Biochemist: This site mixes acidic, basic and greasy side chains, so a binder has to cover nonpolar surface without stranding a charge. The target is a dinitrogenase iron-molybdenum cofactor biosynthesis domain-containing protein from Desulfobacterales, possibly just one domain of it.

Target sequence: MKIALTVWEDRISPVFDVANRLLLADIKQGRMVKTSLMEINPGSLPQLVEIFKRMGISVLICGAISEIPANIISDGGIQLIPFISGKTDHILDAYIIGKPIMPAFAMPGVKRCRRRRGQLLPLSGNEPNRGKRPGRVSS

Starting nanobody: QVQLVESGGGLVQAGGSLRLSCAASGITVGDFSLAWYRQDPGKQRALVARIYDDGFALYDDSVKGRFTISRDNAKNTVHLQMNSLKPEDTAVYYCNARLIYNGPDYWGQGTQVTVSS

Folding the sequences together gives this model.
């Protein structure tokens, strides 16, 4: 399988919307076969998704991403793992041995919280916030 | 040139502990990510634990909570503290050093760990 990471130096680029470089990783049978770097322009998202499809890239790992770019990538059939931070070698090594990237490499403030809006919410109006329990508030 | 020498392997009863050590020469380990791999007969080497130059550590799920990787840059060494050992932990364990991701690795000759029931 082939995966892509938006990178800056040796880390995940903090913001996808301005990232200009991908690290491409080819993984076979739980082993890294090769890596390569590719320059990108995130302002050309339909072209980027077409490139991903031609290259057989099925997963994108990135930092913070706006809702519109995230939807374009996901609608293009690419699995998106967003709001990730950290060194690319840490994340790649973890991914290859089958460890979940979330929450281990989540950006600060991004948790398993289910919000009423955003991509992580299952459905609207479903369940109340867990923070409603009386007597559990402490300073 | 570069040499990694493992020590601390041996025979231990299930539930016991071992501490593996790897001494490096020809490199300064502080810039490297350091790891322990294991090899079962007829299989490829598999990562057990890796510690990076910033102190982040990655563990295989089968050893998490039982094994602890650590580095001592002043002594140019990496260690694997192996607690609550099981017969399934029986393997040859190899020290590994990597400077550049997907670049050349350095390997030790391996040390046998045998856990008896």
């Amino acid at each position: 399988m082939k995966i892509a990471l938006t990178v800056w130096e040796d880390r995940i680029s903090p913001v996808f919307d301005v990232a200009n470089r991908l690290l491409l990783a080819d993984i076979k049978q739980g082993r890294m076969v090769k890596t390569s770097l590719m320059e990108i322009n995130p302002g050309s998202l339909p072209q980027l998704v077409e490139i991903f499809k031609r290259m057989g890239i099925s997963v994108l790992i990135c930092g913070a991403i706006s809702e519109i770019p995230a939807n374009i990538i996901s609608d293009g059939g690419i699995q998106l793992i967003p709001f990730i931070s950290g060194k690319t070698d840490h994340i790649l090594d973890a991914y290859i041995i089958g460890k979940p990237i979330m929450p281990a490499f989540a950006m600060p403030g991004v948790k398993r919280c289910r919000r009423r809006r955003g991509q992580l919410l299952p459905l609207s109006g479903n369940e109340p916030n867990r923070g409603k329990r009386p007597g559990r508030v402490s300073s | 040139q570069v040499q990694l020498v493992e020590s601390g392997g041996g025979l231990v009863q299930a539930g016991g502990s071992l501490r593996l050590s790897c001494a490096a020469s020809g490199i300064t380990v502080g810039d490297f990510s350091l790891a322990w791999y294991r090899q079962d007969p007829g299989k490829q080497r598999a990562l057990v634990a890796r510690i990076y130059d910033d102190g982040f550590a990655l563990y295989d799920d089968s050893v998490k909570g039982r094994f602890t990787i650590s580095r001592d840059n002043a002594k140019n060494t990496v260690h694997l503290q192996m607690n609550s050992l099981k017969p399934e932990d029986t393997a040859v364990y190899y020290c590994n050093a990597r400077l550049i991701y997907n670049g050349p690795d350095y390997w030790g000759q391996g040390t046998q760990v045998t856990v008896s029931s």

Numbering is sequential along each chain, with no antibody scheme. How does the nanobody sit?

Structural biologist: All structures and binding effects here are predictions, and experiments could show otherwise. The binder's CDR2 and CDR3 loops meet a target helix, where R50 and R98 form salt bridges with target D93, and Y52 and Y101 hydrogen-bond to it.

Biochemist: What happens with D54Y, Y101K and N102S in the binder?

Structural biologist: That mutant ranks far worse, with no reliable pose. Binder D54 and N102 only graze the target, but Y101 lies against target M32, D89, L92 and D93. Lysine may be a poor substitute for that broad ring.

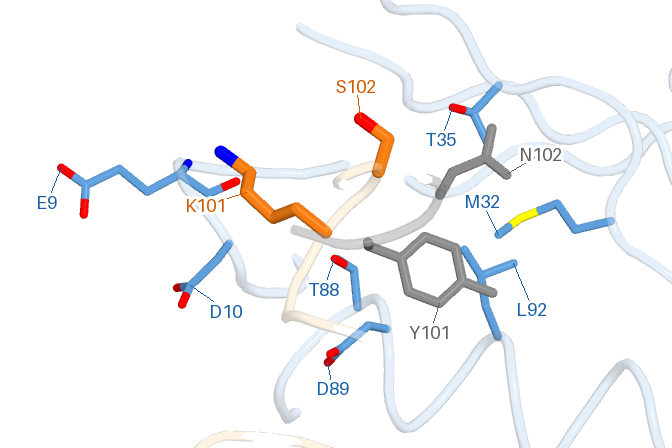
Y101K and N102S near target M32, T35 and L92, with old side chains gray, new ones orange and target residues blue. Throughout, dashed lines are the polar contacts of just the one model drawn; the discussion ignores those that don't recur across predictions.

Biochemist: And Y52W, D53S, F56E and Y101R?

Structural biologist: The modelled interaction gets much weaker, and the binder finds no convincing placement. Three contacting rings change together, including binder Y52 against the helix and F56 against target H90 and F105, so none can be singled out.

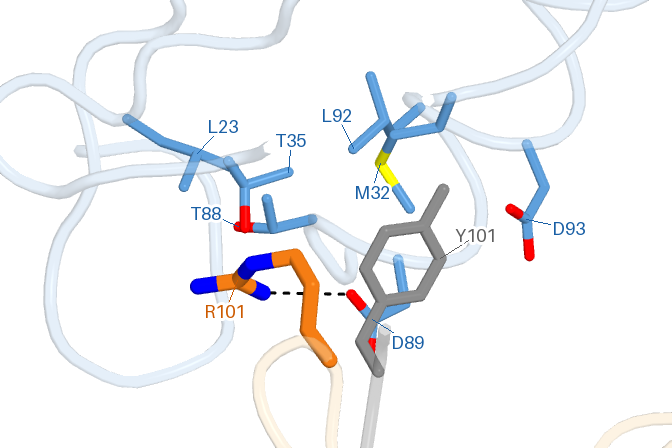
Y101R near target M32, D89, L92 and D93.

Biochemist: What about Y52S, R98Y and Y101V?

Structural biologist: These are predicted to be very harmful. The pose is uncertain, but the mutations remove the side chains behind the hydrogen bonds and a salt bridge to target D93, plausibly leaving that acid poorly partnered.

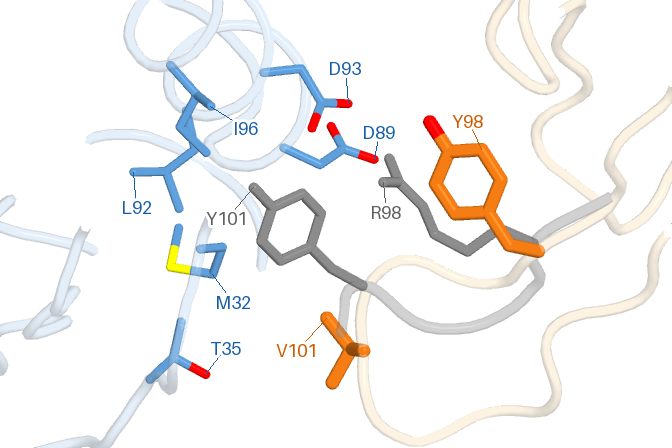
Y101V and R98Y laid onto the earlier pose, near target M32, D89 and D93.

Biochemist: Suppose we take Y52R, L58M, R98K and Y101F.

Structural biologist: It ranks far lower, without a dependable pose. Three swaps are conservative, while Y52R replaces a ring on the helix with a flexible cation. That could be costly, though its effect isn't isolated.

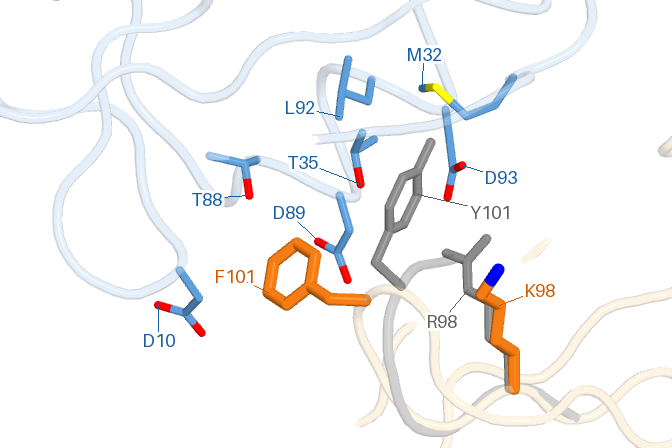
Y101F and R98K laid onto the earlier pose, near target M32, L92 and D93.

Biochemist: How do D54L, F56E, L58M and Y101V fare?

Structural biologist: The mutant is predicted to bind much worse, and its placement is unresolved. Losing the rings at binder 56 and 101 probably costs packing, and L58, which touches target A94 and I97, changes too.

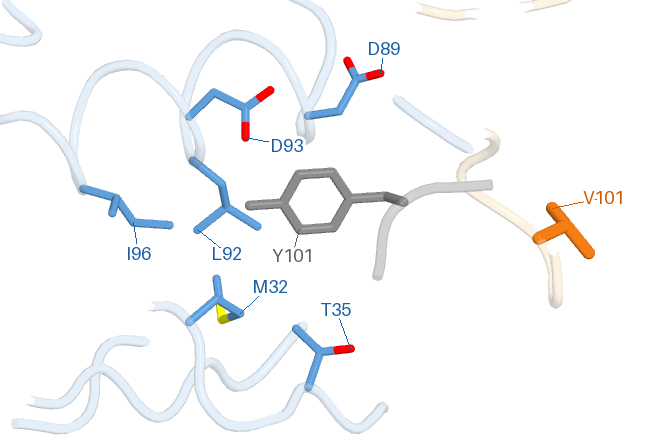
Y101V laid onto the earlier pose, near target M32, D89 and L92.

Biochemist: What do F32Y and F56Y do?

Structural biologist: They are predicted to be harmless, with about the same ranking. Binder 32 makes no lasting contact either way, and Y56 rests on target H90 and F105 as phenylalanine does. The starting sequence remains the working design.

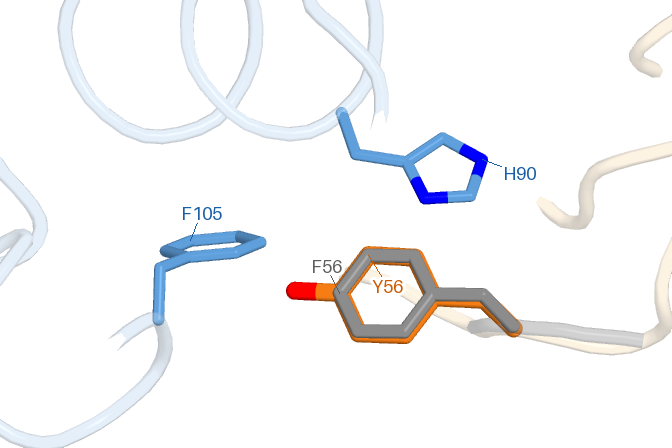
F56Y beside target H90 and F105.

Biochemist: And Y101F with P104L?

Structural biologist: This mutant ranks better and becomes the working design. The pose shifts: binder F101 gives up tyrosine's contacts, including the hydrogen bond to target D93, and settles against V7, D10, L23, L37 and T88. That largely nonpolar patch plausibly suits a ring without a hydroxyl. Binder I100 gains target L23, and framework Y37 and Q44 gain R31 and Q29, while CDR2 loses contacts with F105, A94 and the K99 hydrogen bond. Binder L104 has no steady contact, but removing proline may free the loop, so the credit stays with the pair.

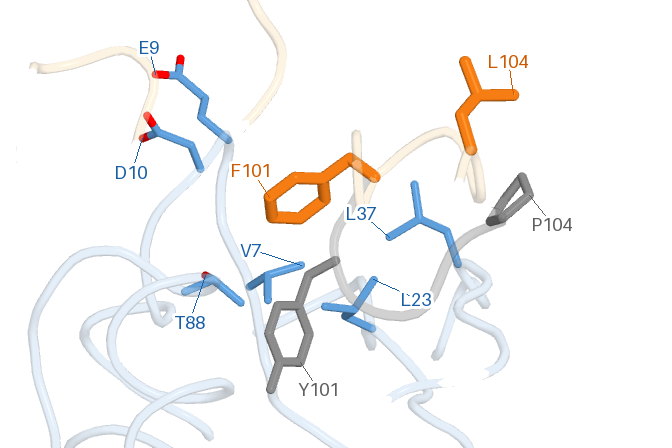
Y101F and P104L, with the old binder laid onto the new pose, near target V7, L23, L37 and T88.

Biochemist: From there, what about L58P, Y59R, F101Y and D105G?

Structural biologist: The modelled interaction becomes far weaker, with no trustworthy pose. Proline may distort the binder where L58 meets target D93, I97 and K99, and the restored hydroxyl may fit poorly near target L23.

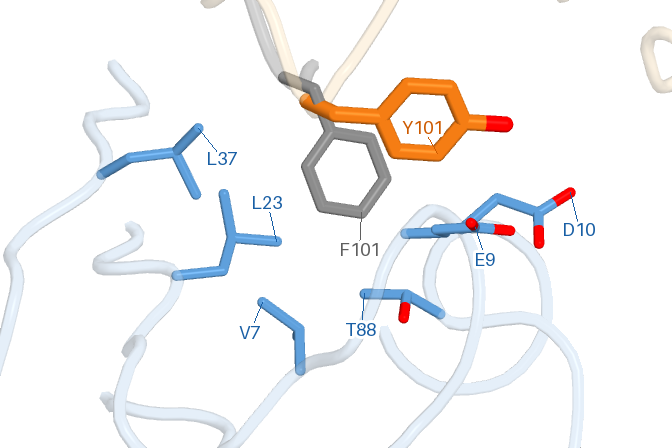
F101Y near target V7, D10, L23 and L37.

Biochemist: What comes of F56Y, L99N and G103D?

Structural biologist: They are predicted to be helpful, and all three enter the working design. Where binder G103 only brushes target T35, D103 packs against it and hydrogen-bonds to its backbone, a likely source of the gain. Binder Y56 keeps target H90, and position 99 stays out of contact. Elsewhere, binder D53 pairs with target K87 but nears the acidic D10, and Y59 regains its backbone bond to K99. Some packing by binder I100 and F101 is lost.

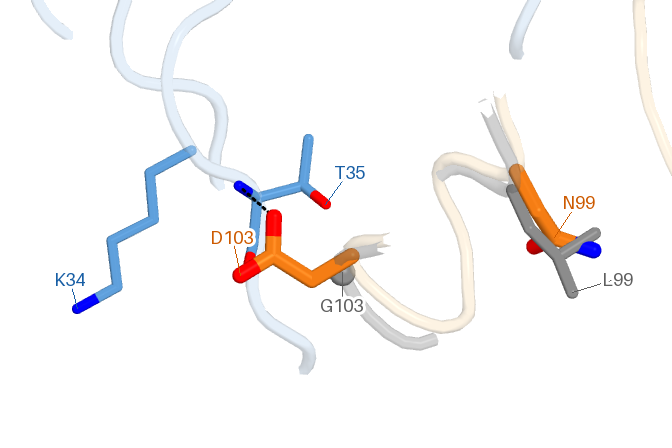
G103D and L99N, with target K34 and T35.

Biochemist: How about Y52H, R98L and I100V?

Structural biologist: That ranks far worse. Binder H52 hydrogen-bonds to target D89 and D93, but L98 trades the D93 salt bridge for contact with M32, and the smaller V100 no longer reaches T88 or D89. The added hydrogen bonding apparently can't offset the losses.

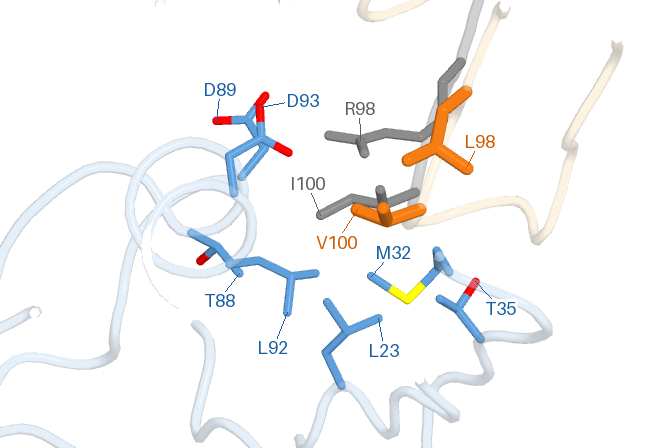
I100V and R98L near target M32, T88, D89 and D93.

Biochemist: And G30S, F32Y, L34M and D53S?

Structural biologist: The mutant is predicted to bind far worse. Binder S53 loses the salt bridge to target K87, though it also escapes repulsion from D10. The CDR1 positions make no steady contact before or after. The lost ion pair may matter, but so might changes within the binder's fold.

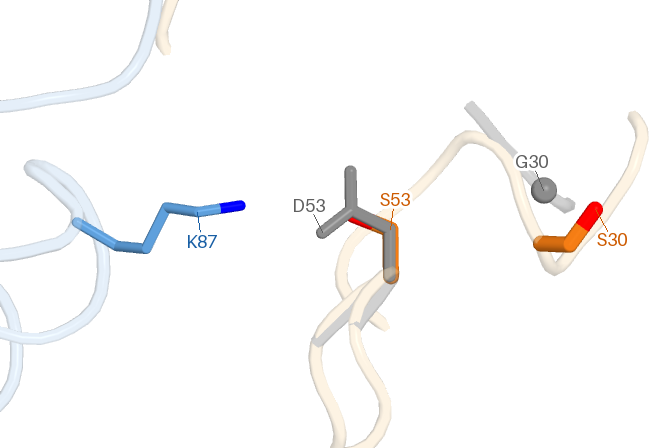
D53S and G30S, with target K87.

Biochemist: What if we combine R98Y and D103H?

Structural biologist: The pair is predicted to be very harmful, and no clear pose emerges. Binder R98 pairs with target D93 and D103 bonds to the T35 backbone, and rings probably reproduce neither interaction well.

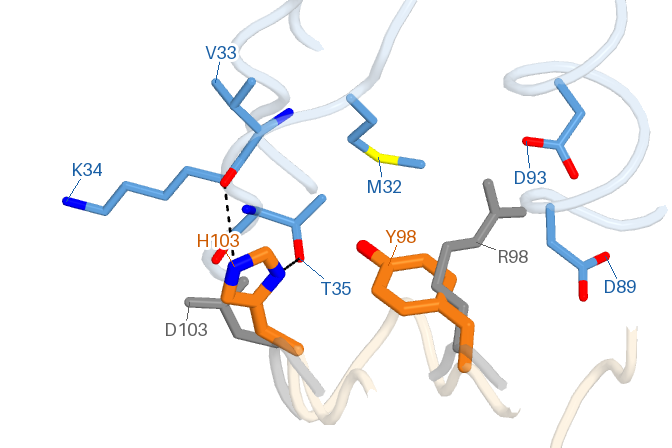
D103H and R98Y near target M32, T35 and D93.

Biochemist: What about D53G, Y56F, F101L and D103M?

Structural biologist: It ranks much lower, with its placement in doubt. The binder loses the acids facing target K87 and T35, along with the ring against L23 and T88. Any of these could contribute.

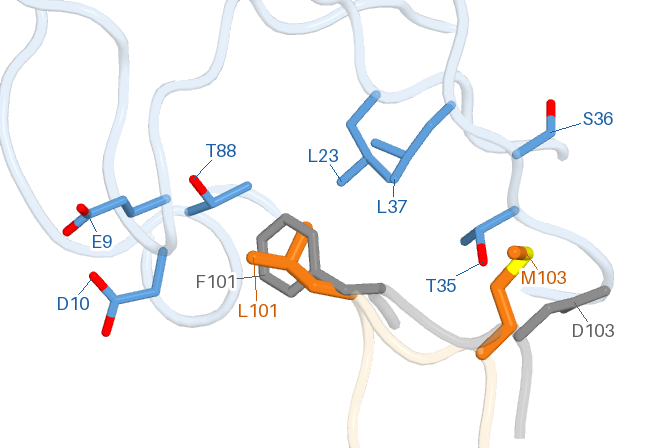
F101L and D103M near target L23, T35 and T88.

Biochemist: And D54S, Y56F and R98K?

Structural biologist: The modelled interaction weakens sharply, leaving no credible pose. Binder D54 also pairs with target K87 in the working design, and serine lacks the charge. Lysine at binder 98 stays positive but may not match arginine's reach or hydrogen bonding.

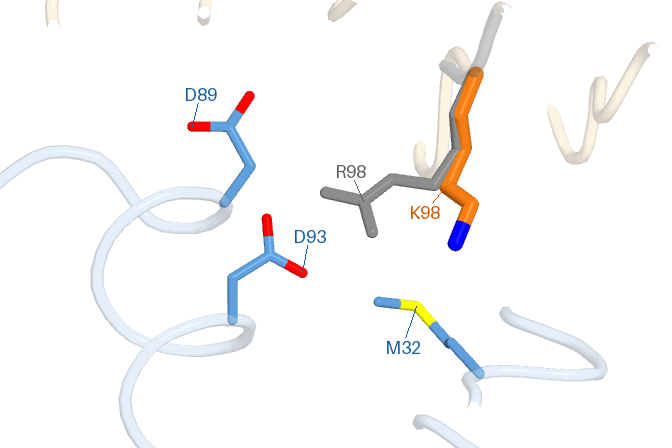
R98K laid onto the earlier pose, near target M32, D89 and D93.

Biochemist: How do D54E, Y56R and I100R compare?

Structural biologist: They rank far worse, with no settled pose. Binder I100 nestles among target L23, M32, T88 and D89, where a long, charged arginine is probably hard to fit. Y56R also removes the ring against target H90.

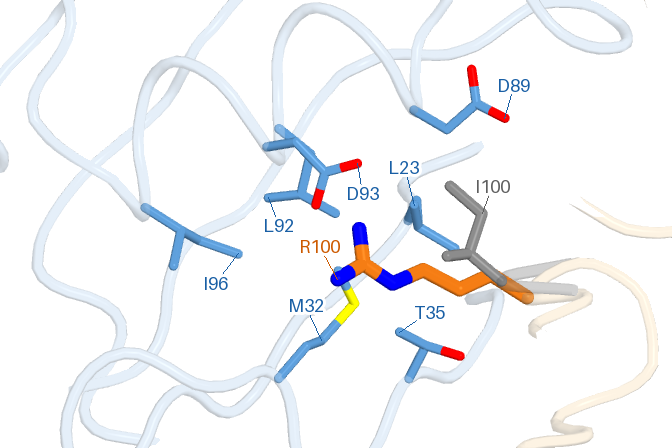
I100R laid onto the earlier pose, near target L23, M32 and D89.

Biochemist: What happens with R50K, Y52F, A57L and Y59Q?

Structural biologist: This mutant is predicted to bind better and becomes the working design. Binder K50 keeps the salt bridge to target D93 and adds packing. F52 still covers D89, H90 and D93 without tyrosine's hydrogen bond, so the ring seems to matter more than the hydroxyl. Binder L57 makes no steady contact, and Q59 loses the backbone bond to target K99.

Elsewhere, binder D54 hydrogen-bonds to target H90, L47 meets I97, and R98 leaves D93 for M32. Binder K64 is no longer close to the like-charged target K99, while D53 swaps one acidic neighbor, D10, for another, D89. No single mutation can claim the gain.

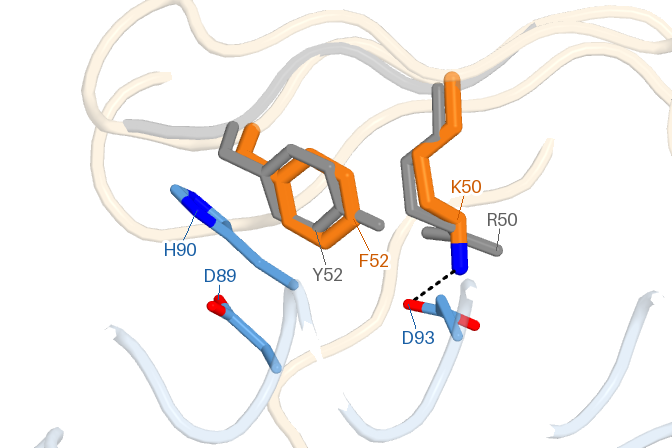
Y52F and R50K beside target D89, H90 and D93.

Biochemist: And R98D with I100L?

Structural biologist: The modelled interaction gets far weaker. Binder D98 loses arginine's packing and backbone hydrogen bond at target M32, and sits near D93, where repulsion is likely. Binder L100 keeps its packing and adds target L92, but loses the backbone bond to T35.

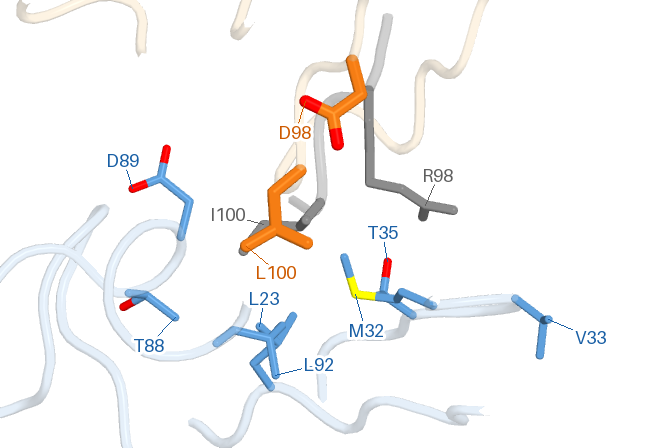
I100L and R98D near target L23, M32, T35 and L92.

Biochemist: What about F52E and I100Q?

Structural biologist: They are predicted to be very harmful, and the pose is unreliable. Glutamate would bring a negative charge beside target D89 and D93, and glutamine a polar group against L23 and M32. Both look like mismatches.

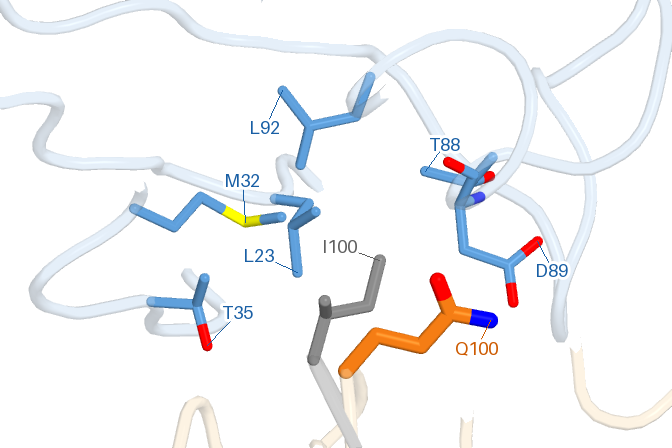
I100Q laid onto the earlier pose, near target L23, M32 and T88.

Biochemist: Which design comes out on top?

Structural biologist: The one carrying R50K, Y52F, F56Y, A57L, Y59Q, L99N, Y101F, G103D and P104L. It ranks far better than the start, with a confidently predicted interface.

Final sequence: QVQLVESGGGLVQAGGSLRLSCAASGITVGDFSLAWYRQDPGKQRALVAKIFDDGYLLQDDSVKGRFTISRDNAKNTVHLQMNSLKPEDTAVYYCNARNIFNDLDYWGQGTQVTVSS

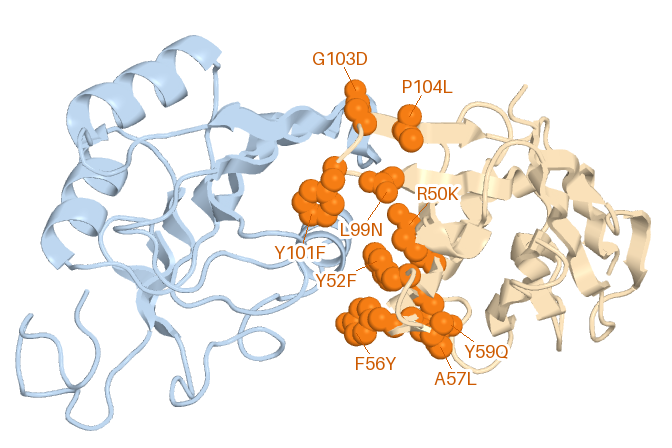
The final complex, with the target pale blue, the binder pale orange and side chains that differ from the start as orange spheres.

Biochemist: So what does this target want from a binder?

Structural biologist: Along the helix, the predictions favor a positive charge at binder 50 for target D93, aromatic rings at 52 and 56 around H90, and leucine at 58 against I97. Acids at binder 53 and 54 meet target K87, and D61 meets K99.

On the strand side, they favor arginine at binder 98 against target M32, isoleucine at 100 and phenylalanine at 101 against L23 and T88, and aspartate at 103 bonding to T35. Framework Y37 and W107 add packing on target R31.

They disfavor acids at binder 52 or 98, near target D93, polar or charged side chains at 100, and losing the contacting rings or the partners of target K87. Since the mutations come in groups, each single-position preference remains an inference.